# Mutating a minibinder against a nonstructural protein

The target is a nonstructural protein, possibly a single domain of it.

Target sequence: MKYPIYVIRDIKTTYLTPTIDFNDASAMRNFSHVLKQEGSVLHSSPQDYSLWKIGVFDNETGDLENMLPELVMEGSSVPQE

Starting minibinder sequence: SNLSPAEIRRLIRIVDVAMFESYGQLSILQQQLEEAEDDGDEERQERIEELMRIIERDLEVLRQMLAVLRRMQ

The predicted pose of the binder on its target:
């Protein structure tokens, strides 16, 4: 199956370690979970972080498909509840 | 010597990313579990549920690590 690849970007340093998720909605929800977690740096400085989609991974073939990085969500715009 | 404030923030960020990865894995496994349930494949259901329990346990450890790191700030 093909899974989109997401990264969290720290605007003051770099893009962080990439990971996969089922789709944009799931990745956005999971990013929001981390931003709502007390103790996290995403929670304390949400304006420094954003969620990006950078490619697609096929877990049956091992193929990696490139795409232009696409902004999915800004940390500062994470919806309340 | 102890960790600097910058080093603590860096460790917190590493834990944040690990939590994001773990949530993504749970999302994929939840979708695969629904497919296995629809197919009536009980053996696959059990394997998926066991993997989900492992990742949920990892998330609990990560939350504990955040609590410790937050106290060091």

All structures and binding effects described here come from computation, and none has been measured.

## 1. D16Y

Binder D16, in helix 1, lies against target V34, S40 and L42 and hydrogen-bonds to the V41 backbone. What happens when tyrosine replaces it?

Predicted affinity is lower, so the starting design remains the incumbent, the best design so far. The candidate has no reliable bound pose. A bulky ring probably cannot reproduce the short aspartate's backbone bond.

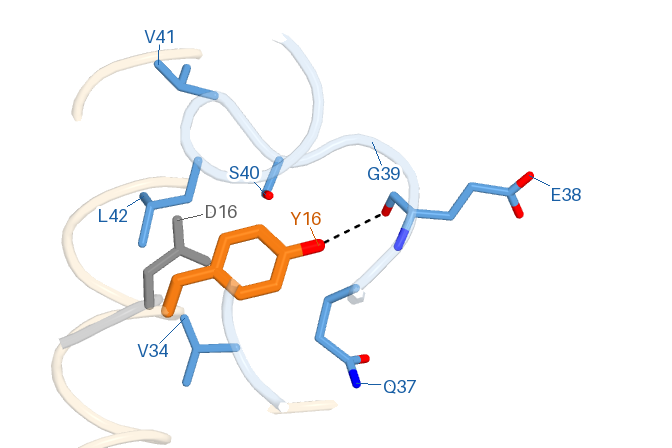
D16Y is shown near target V34, S40, V41 and L42, with the old side chain gray, the new one orange and target residues blue. Dashes in these pictures mark polar contacts in a single prediction; only those that persist from model to model count as bonds in the text.

## 2. I12Y, R13Q and S27W

In helix 1, I12 touches target S40 and V41, R13 forms a salt bridge with target D10, and S27 hydrogen-bonds to target S26, R29 and N30. How does changing all three affect the design?

Predicted binding is greatly reduced, and the incumbent stays. Without a dependable pose or separate tests, no single mutation can be blamed.

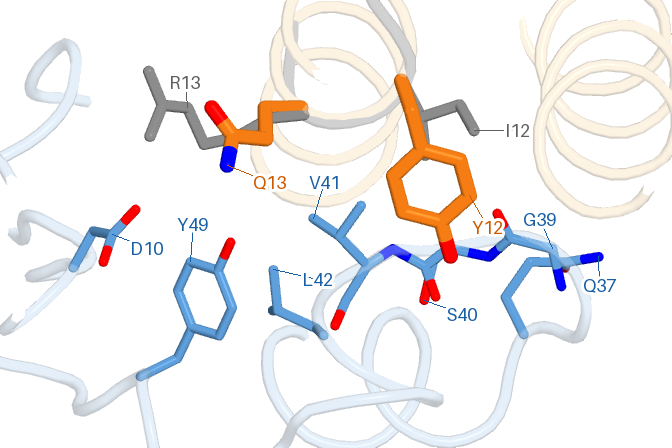
R13Q and I12Y are overlaid on the earlier pose near target D10, S40, V41 and Y49.

## 3. G24H

G24 in helix 1 only grazes target I20, D21 and N30. What does adding a histidine side chain do?

The mutation is computed to be strongly unfavorable and is dropped. No convincing complex emerges. Glycine may let the helix approach the target more closely than a ring allows.

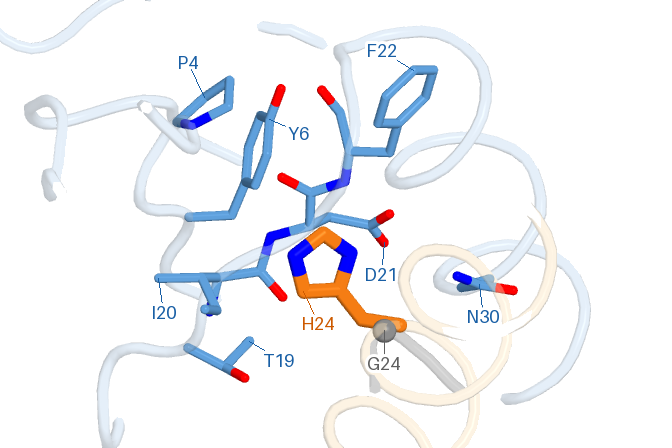
G24H is overlaid on the earlier pose beside target I20, D21 and N30.

## 4. E21M

E21 in helix 1 rests against target T19. How does uncharged methionine compare?

Predicted binding is essentially unchanged, so E21 stays. Methionine reaches target T17 as well as T19, but neither that contact nor the lost charge seems to matter much.

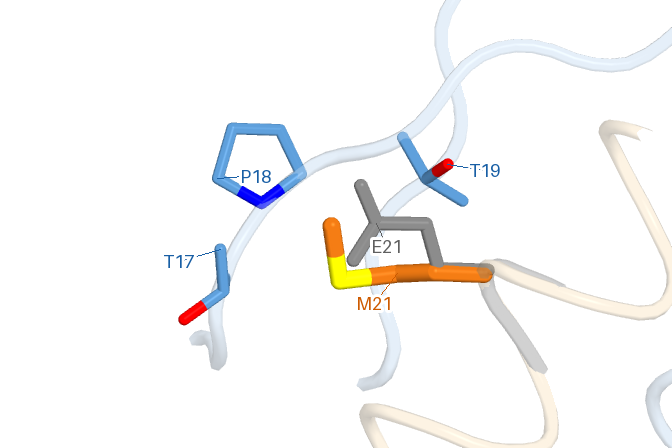
E21M appears beside target T17, P18 and T19.

## 5. D16K

Binder D16 hydrogen-bonds to the backbone of target V41. What follows from reversing its charge?

Predicted affinity decreases sharply, and the incumbent stands. The candidate cannot be placed reliably. Lysine cannot accept a hydrogen bond from a backbone NH, and like tyrosine it may be too large here.

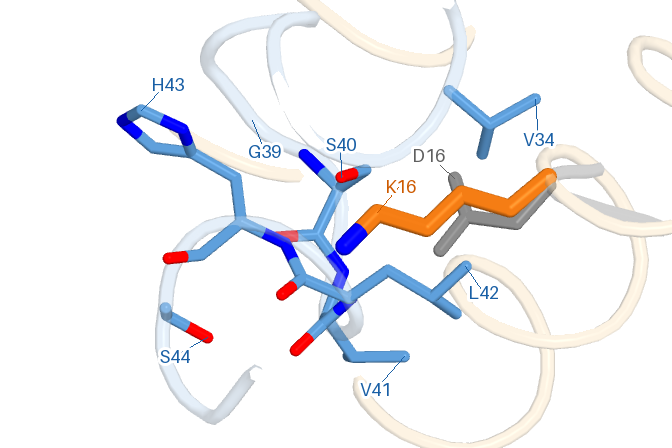
D16K is overlaid on the earlier pose near target V34, S40, V41 and L42.

## 6. I12R

Binder I12 sits against S40 and V41 of the target. How does a long, positively charged arginine fare there?

Predicted affinity is higher, and this candidate becomes the incumbent. R12 keeps the V41 contact and hydrogen-bonds to target S44 and the backbones of G39 and S40. Binder D16 gains a bond to the target L42 backbone, although binder I28 loses contact with target F22. Arginine's reach and hydrogen-bond donors likely suit the loop's exposed carbonyls.

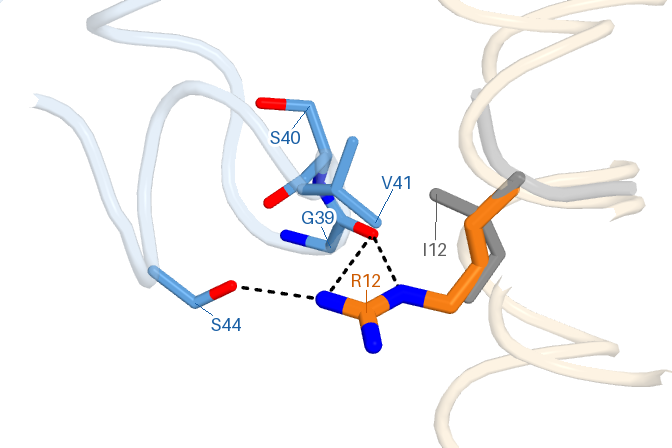
I12R is shown with target G39, S40, V41 and S44.

## 7. G24N, Q32F and L66S

In helix 1, G24 skims target I20, D21 and N30, and Q32 hydrogen-bonds to target Y3. In helix 2, L66 contacts target Q37, G39 and S40. What do these mutations do together?

They are predicted to be highly deleterious, and none is kept. Binder N24 bonds to target N30 and binder S66 to the target G39 and S40 backbones, while binder F32 hardly reaches target Y3. Binder R13 and F20 lose contact with target L16 and Y6, respectively. Lost packing may outweigh the new bonds, but the individual effects are unresolved.

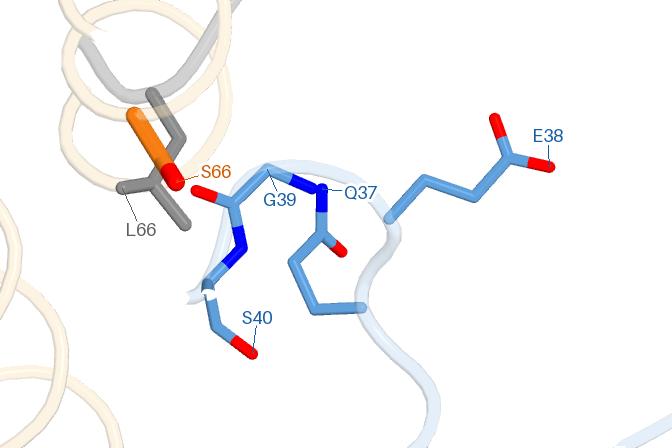
L66S appears beside target Q37, E38, G39 and S40.

## 8. R12E

Binder R12 hydrogen-bonds to target G39, S40 and S44 and touches V41. What if it becomes glutamate?

Predicted affinity is much lower, so arginine stays. E12 retains only the V41 contact. A carboxylate cannot donate hydrogen bonds to carbonyls, which suggests that this position rewards donors more than polarity alone.

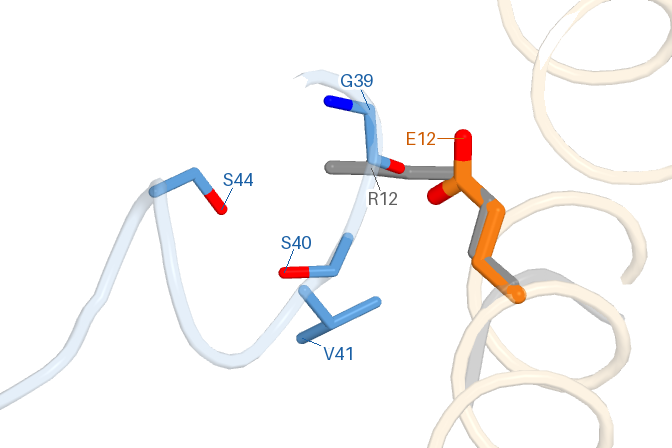
R12E is shown with target G39, S40, V41 and S44.

## 9. D16Y, E21H and G24K

Binder D16 now bonds to the target V41 and L42 backbones, E21 touches target T19, and G24 lies near target I20, D21 and N30. How does this combination fare?

It is computed to be very unfavorable, with no trustworthy pose, and is discarded. D16Y already lowers predicted affinity alone, and lysine may crowd position 24, but their shares cannot be separated.

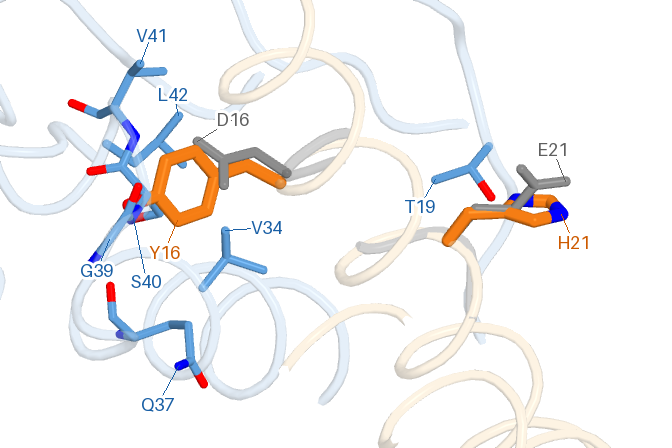
D16Y and E21H are overlaid on the earlier pose near target T19, V34, V41 and L42.

## 10. R13W, V17T and Q31F

Along helix 1, R13 engages target D10, T13, L16 and V41, V17 touches target L16, and Q31 meets target F22. What comes of introducing two aromatic residues and a threonine?

Predicted binding is severely reduced, leaving the incumbent in place. Binder W13 touches only target L16, the new threonine makes little contact, and binder F31 meets target M1 and F22. Losing the polar link to target D10 is a plausible cause, though not an isolated one.

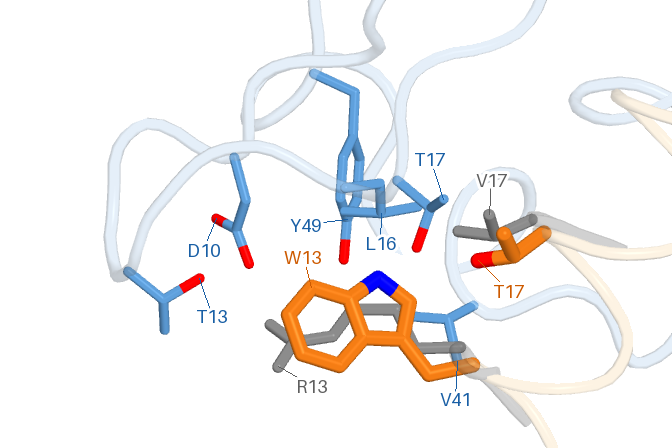
R13W and V17T appear with target D10, T13, L16, T17 and V41.

## 11. R13Q

Binder R13 forms a salt bridge with target D10, bonds to T13 and lies against L16 and V41. What does glutamine do on its own?

Predicted affinity increases, and R13Q joins I12R in the incumbent. Q13 hydrogen-bonds to target D10 and Y49 and keeps the packing, while binder I28 regains target F22. A shorter amide apparently serves this polar patch without a charge. The result also points toward I12Y or S27W as the problem in candidate 2, although the background differs.

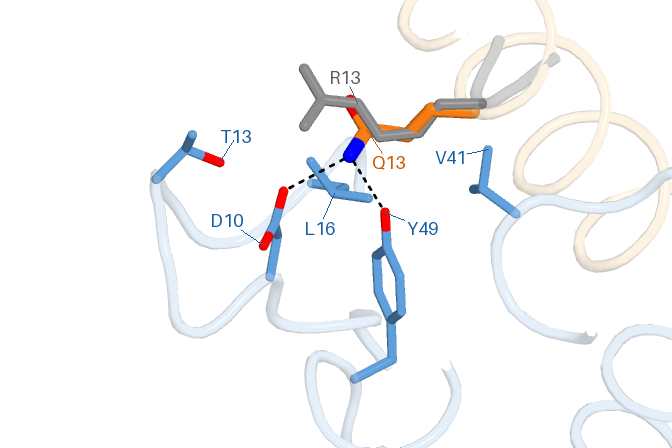
R13Q is shown among target D10, T13, L16, V41 and Y49.

## 12. V17I, E21Y and L66S

Binder V17 touches target L16, E21 touches target T19, and L66 covers target G39 and S40. What is the effect of enlarging the first two and shrinking the third?

Predicted affinity decreases steeply, and the incumbent holds. Binder I17 and Y21 keep the same partners, and S66 bonds to the target G39 backbone. However, binder R12 loses its bond to the target S40 backbone, and binder R70 loses a salt bridge with target E38. A disturbed grip on this loop may be responsible. L66S is suspect because it also appears in candidate 7, but neither candidate isolates it.

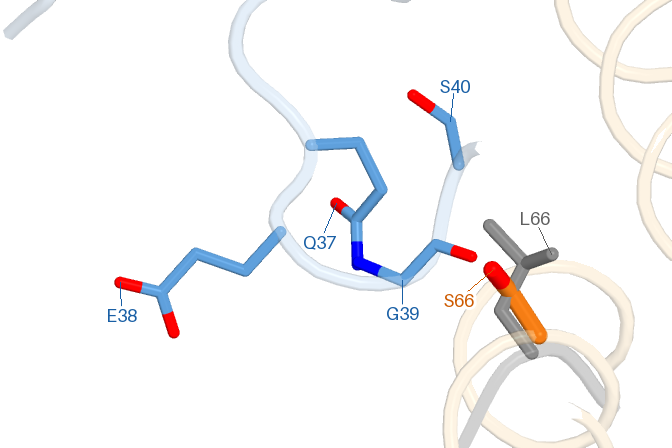
L66S is shown against target Q37, E38, G39 and S40.

## 13. Q13W

Binder Q13 bonds to target D10 and Y49 and rests on L16 and V41. How does tryptophan compare?

The mutation is predicted to be strongly deleterious, so glutamine stays. No well-defined complex results. The large ring probably fits poorly and cannot replace the amide's bonds, consistent with candidate 10.

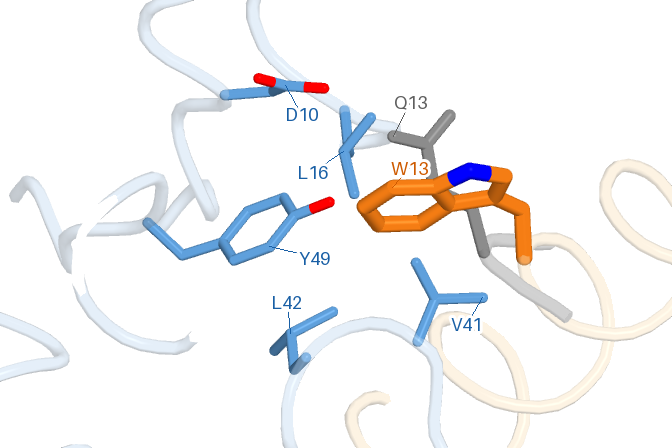
Q13W appears near target D10, L16, V41 and Y49.

## 14. F20L, Q31H and E56R

F20 in helix 1 nestles among target Y6, I8, T19, N30, F31 and L51. Binder Q31 touches target F22, and E56 in helix 2 has no lasting target contact. What happens when all three change?

Predicted binding is improved, and all three mutations enter the incumbent. Binder L20 contacts target I8, N30, F31 and V34, H31 still meets target F22, and R56 has no steady target partner. Binder V17 and M19 gain target T17 and V34, respectively, while binder S27 loses its bond to target S26. Leucine may let the helix settle better into this largely hydrophobic patch, but the credit belongs to the set.

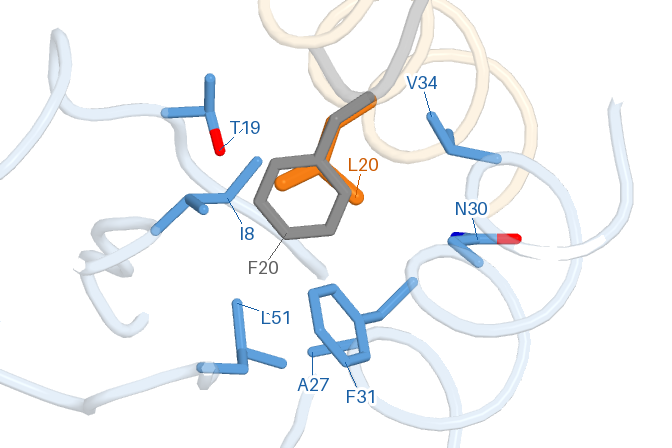
F20L is shown among target I8, T19, N30, F31, V34 and L51.

## 15. M19L

M19 in helix 1 leans on target V34 and Q37. Does branched leucine make a difference?

It is predicted to be about neutral, and methionine stays. L19 keeps target V34 but loses Q37, while binder S27 regains its bond to target S26. These small changes may offset each other.

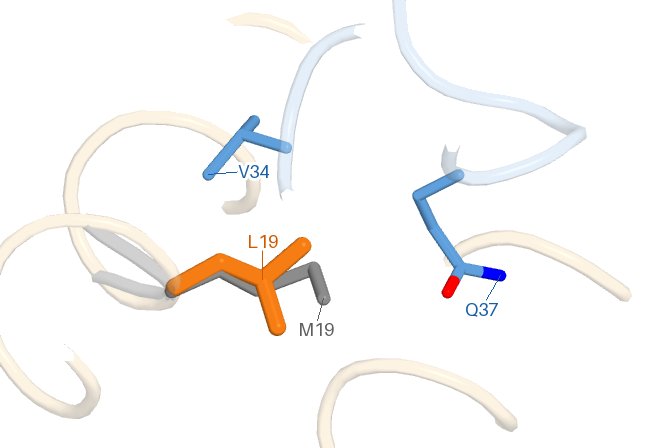
M19L appears beside target V34 and Q37.

## 16. Y23V

Y23 in helix 1 lies across target N30, H33 and V34, and its backbone bonds to N30. What does valine do here?

Predicted affinity is far lower, and tyrosine is retained. The candidate's placement is uncertain. Valine is probably too short to cover this face of the target helix, and it also favors helices less.

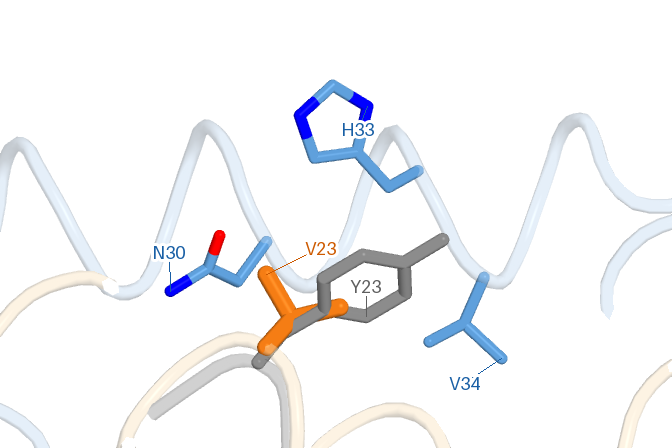
Y23V is overlaid on the earlier pose beside target N30, H33 and V34.

## 17. R9F, R63K and Q64A

R9 in helix 1 forms a salt bridge with target D10 and bonds to Y49. In helix 2, R63 bonds to target Q37, while Q64 makes no consistent target contact. How does the design respond to replacing them?

Predicted affinity is about the same, so the incumbent remains. Binder F9 rests on target V41, K63 touches target Q37 without the hydrogen bond, and A64 stays uninvolved. Either new packing compensates or the lost polar contacts contribute little.

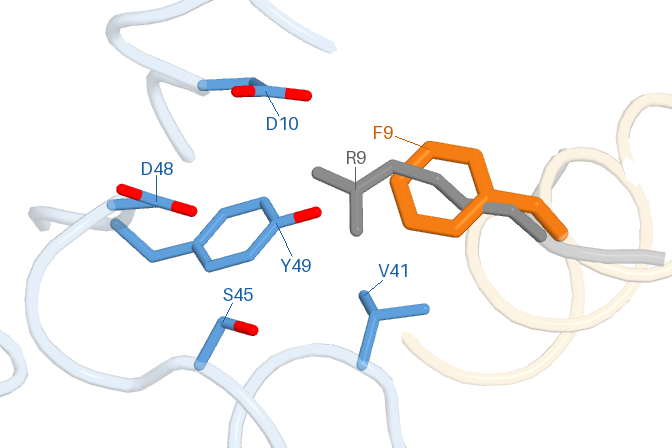
R9F is shown near target D10, V41 and Y49.

## 18. S27N

Binder S27 hydrogen-bonds to target N30. What happens with asparagine, which is also polar but somewhat larger?

The mutation is computed to be highly unfavorable and is not kept. Binder N27 bonds to target D21 instead. The binder's Y23 backbone loses its bond to target N30, and its M19 and L20 lose target V34. The longer side chain may nudge the binder away from the target helix.

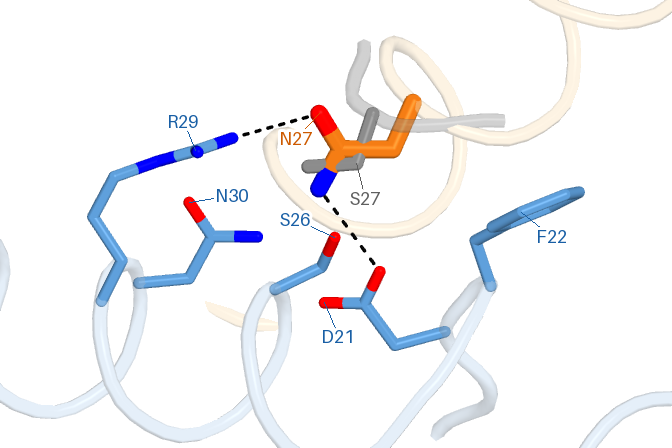
S27N appears with target D21, S26, R29 and N30.

## 19. Q25Y

Q25 in helix 1 just brushes target I20. What does a tyrosine ring change?

Predicted binding is effectively unchanged, and glutamine stays. Y25 makes no persistent target contact, so it probably points away from the interface.

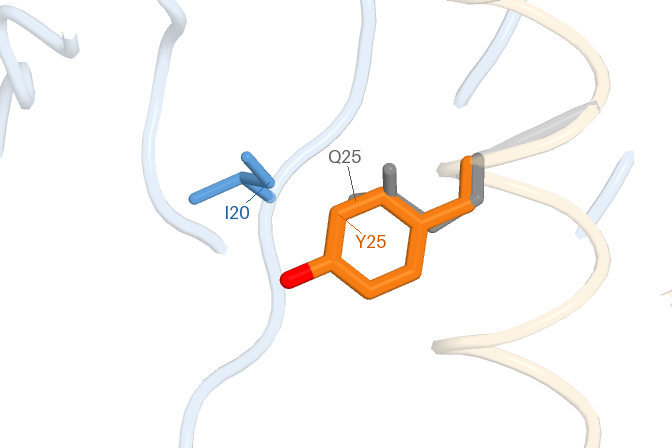
Q25Y is shown near target I20.

## The final design and what the target favors

Candidate 14 is the best overall, carrying I12R, R13Q, F20L, Q31H and E56R. Its predicted affinity is much higher than that of the starting design, and its interface is modelled with confidence.

Final sequence: SNLSPAEIRRLRQIVDVAMLESYGQLSILQHQLEEAEDDGDEERQERIEELMRIIRRDLEVLRQMLAVLRRMQ

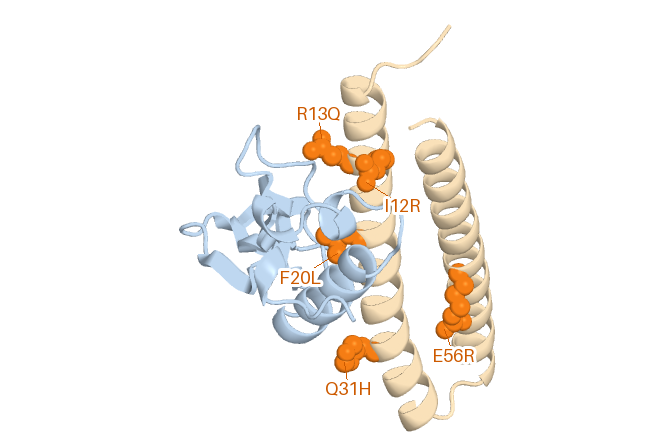
The final complex shows the target in pale blue, the binder in pale orange and the side chains that differ from the start as orange spheres.

The predictions favor an interface carried mainly by binder helix 1. Position 12 suits a long hydrogen-bond donor, arginine, facing target G39, S40 and S44. Position 13 favors glutamine against target D10 and Y49, and position 16 a short aspartate against the target V41 and L42 backbones.

Farther along, the predictions favor a hydrophobic residue at binder position 20 (leucine, as part of a combined change), tyrosine at 23, glycine at 24 and a small serine at 27, all near target N30. Helix 2 adds L66 and R70 against the target loop from E38 to S40, though their separate contributions are untested. Binder positions 19, 21 and 25 tolerate the single mutations tried, and 9, 63 and 64 tolerate a joint change.

The predictions argue against glutamate at binder position 12, tryptophan at 13, tyrosine or lysine at 16, valine at 23, and larger side chains at 24 or 27. Serine at 66 also warrants caution, although that evidence comes only from combinations.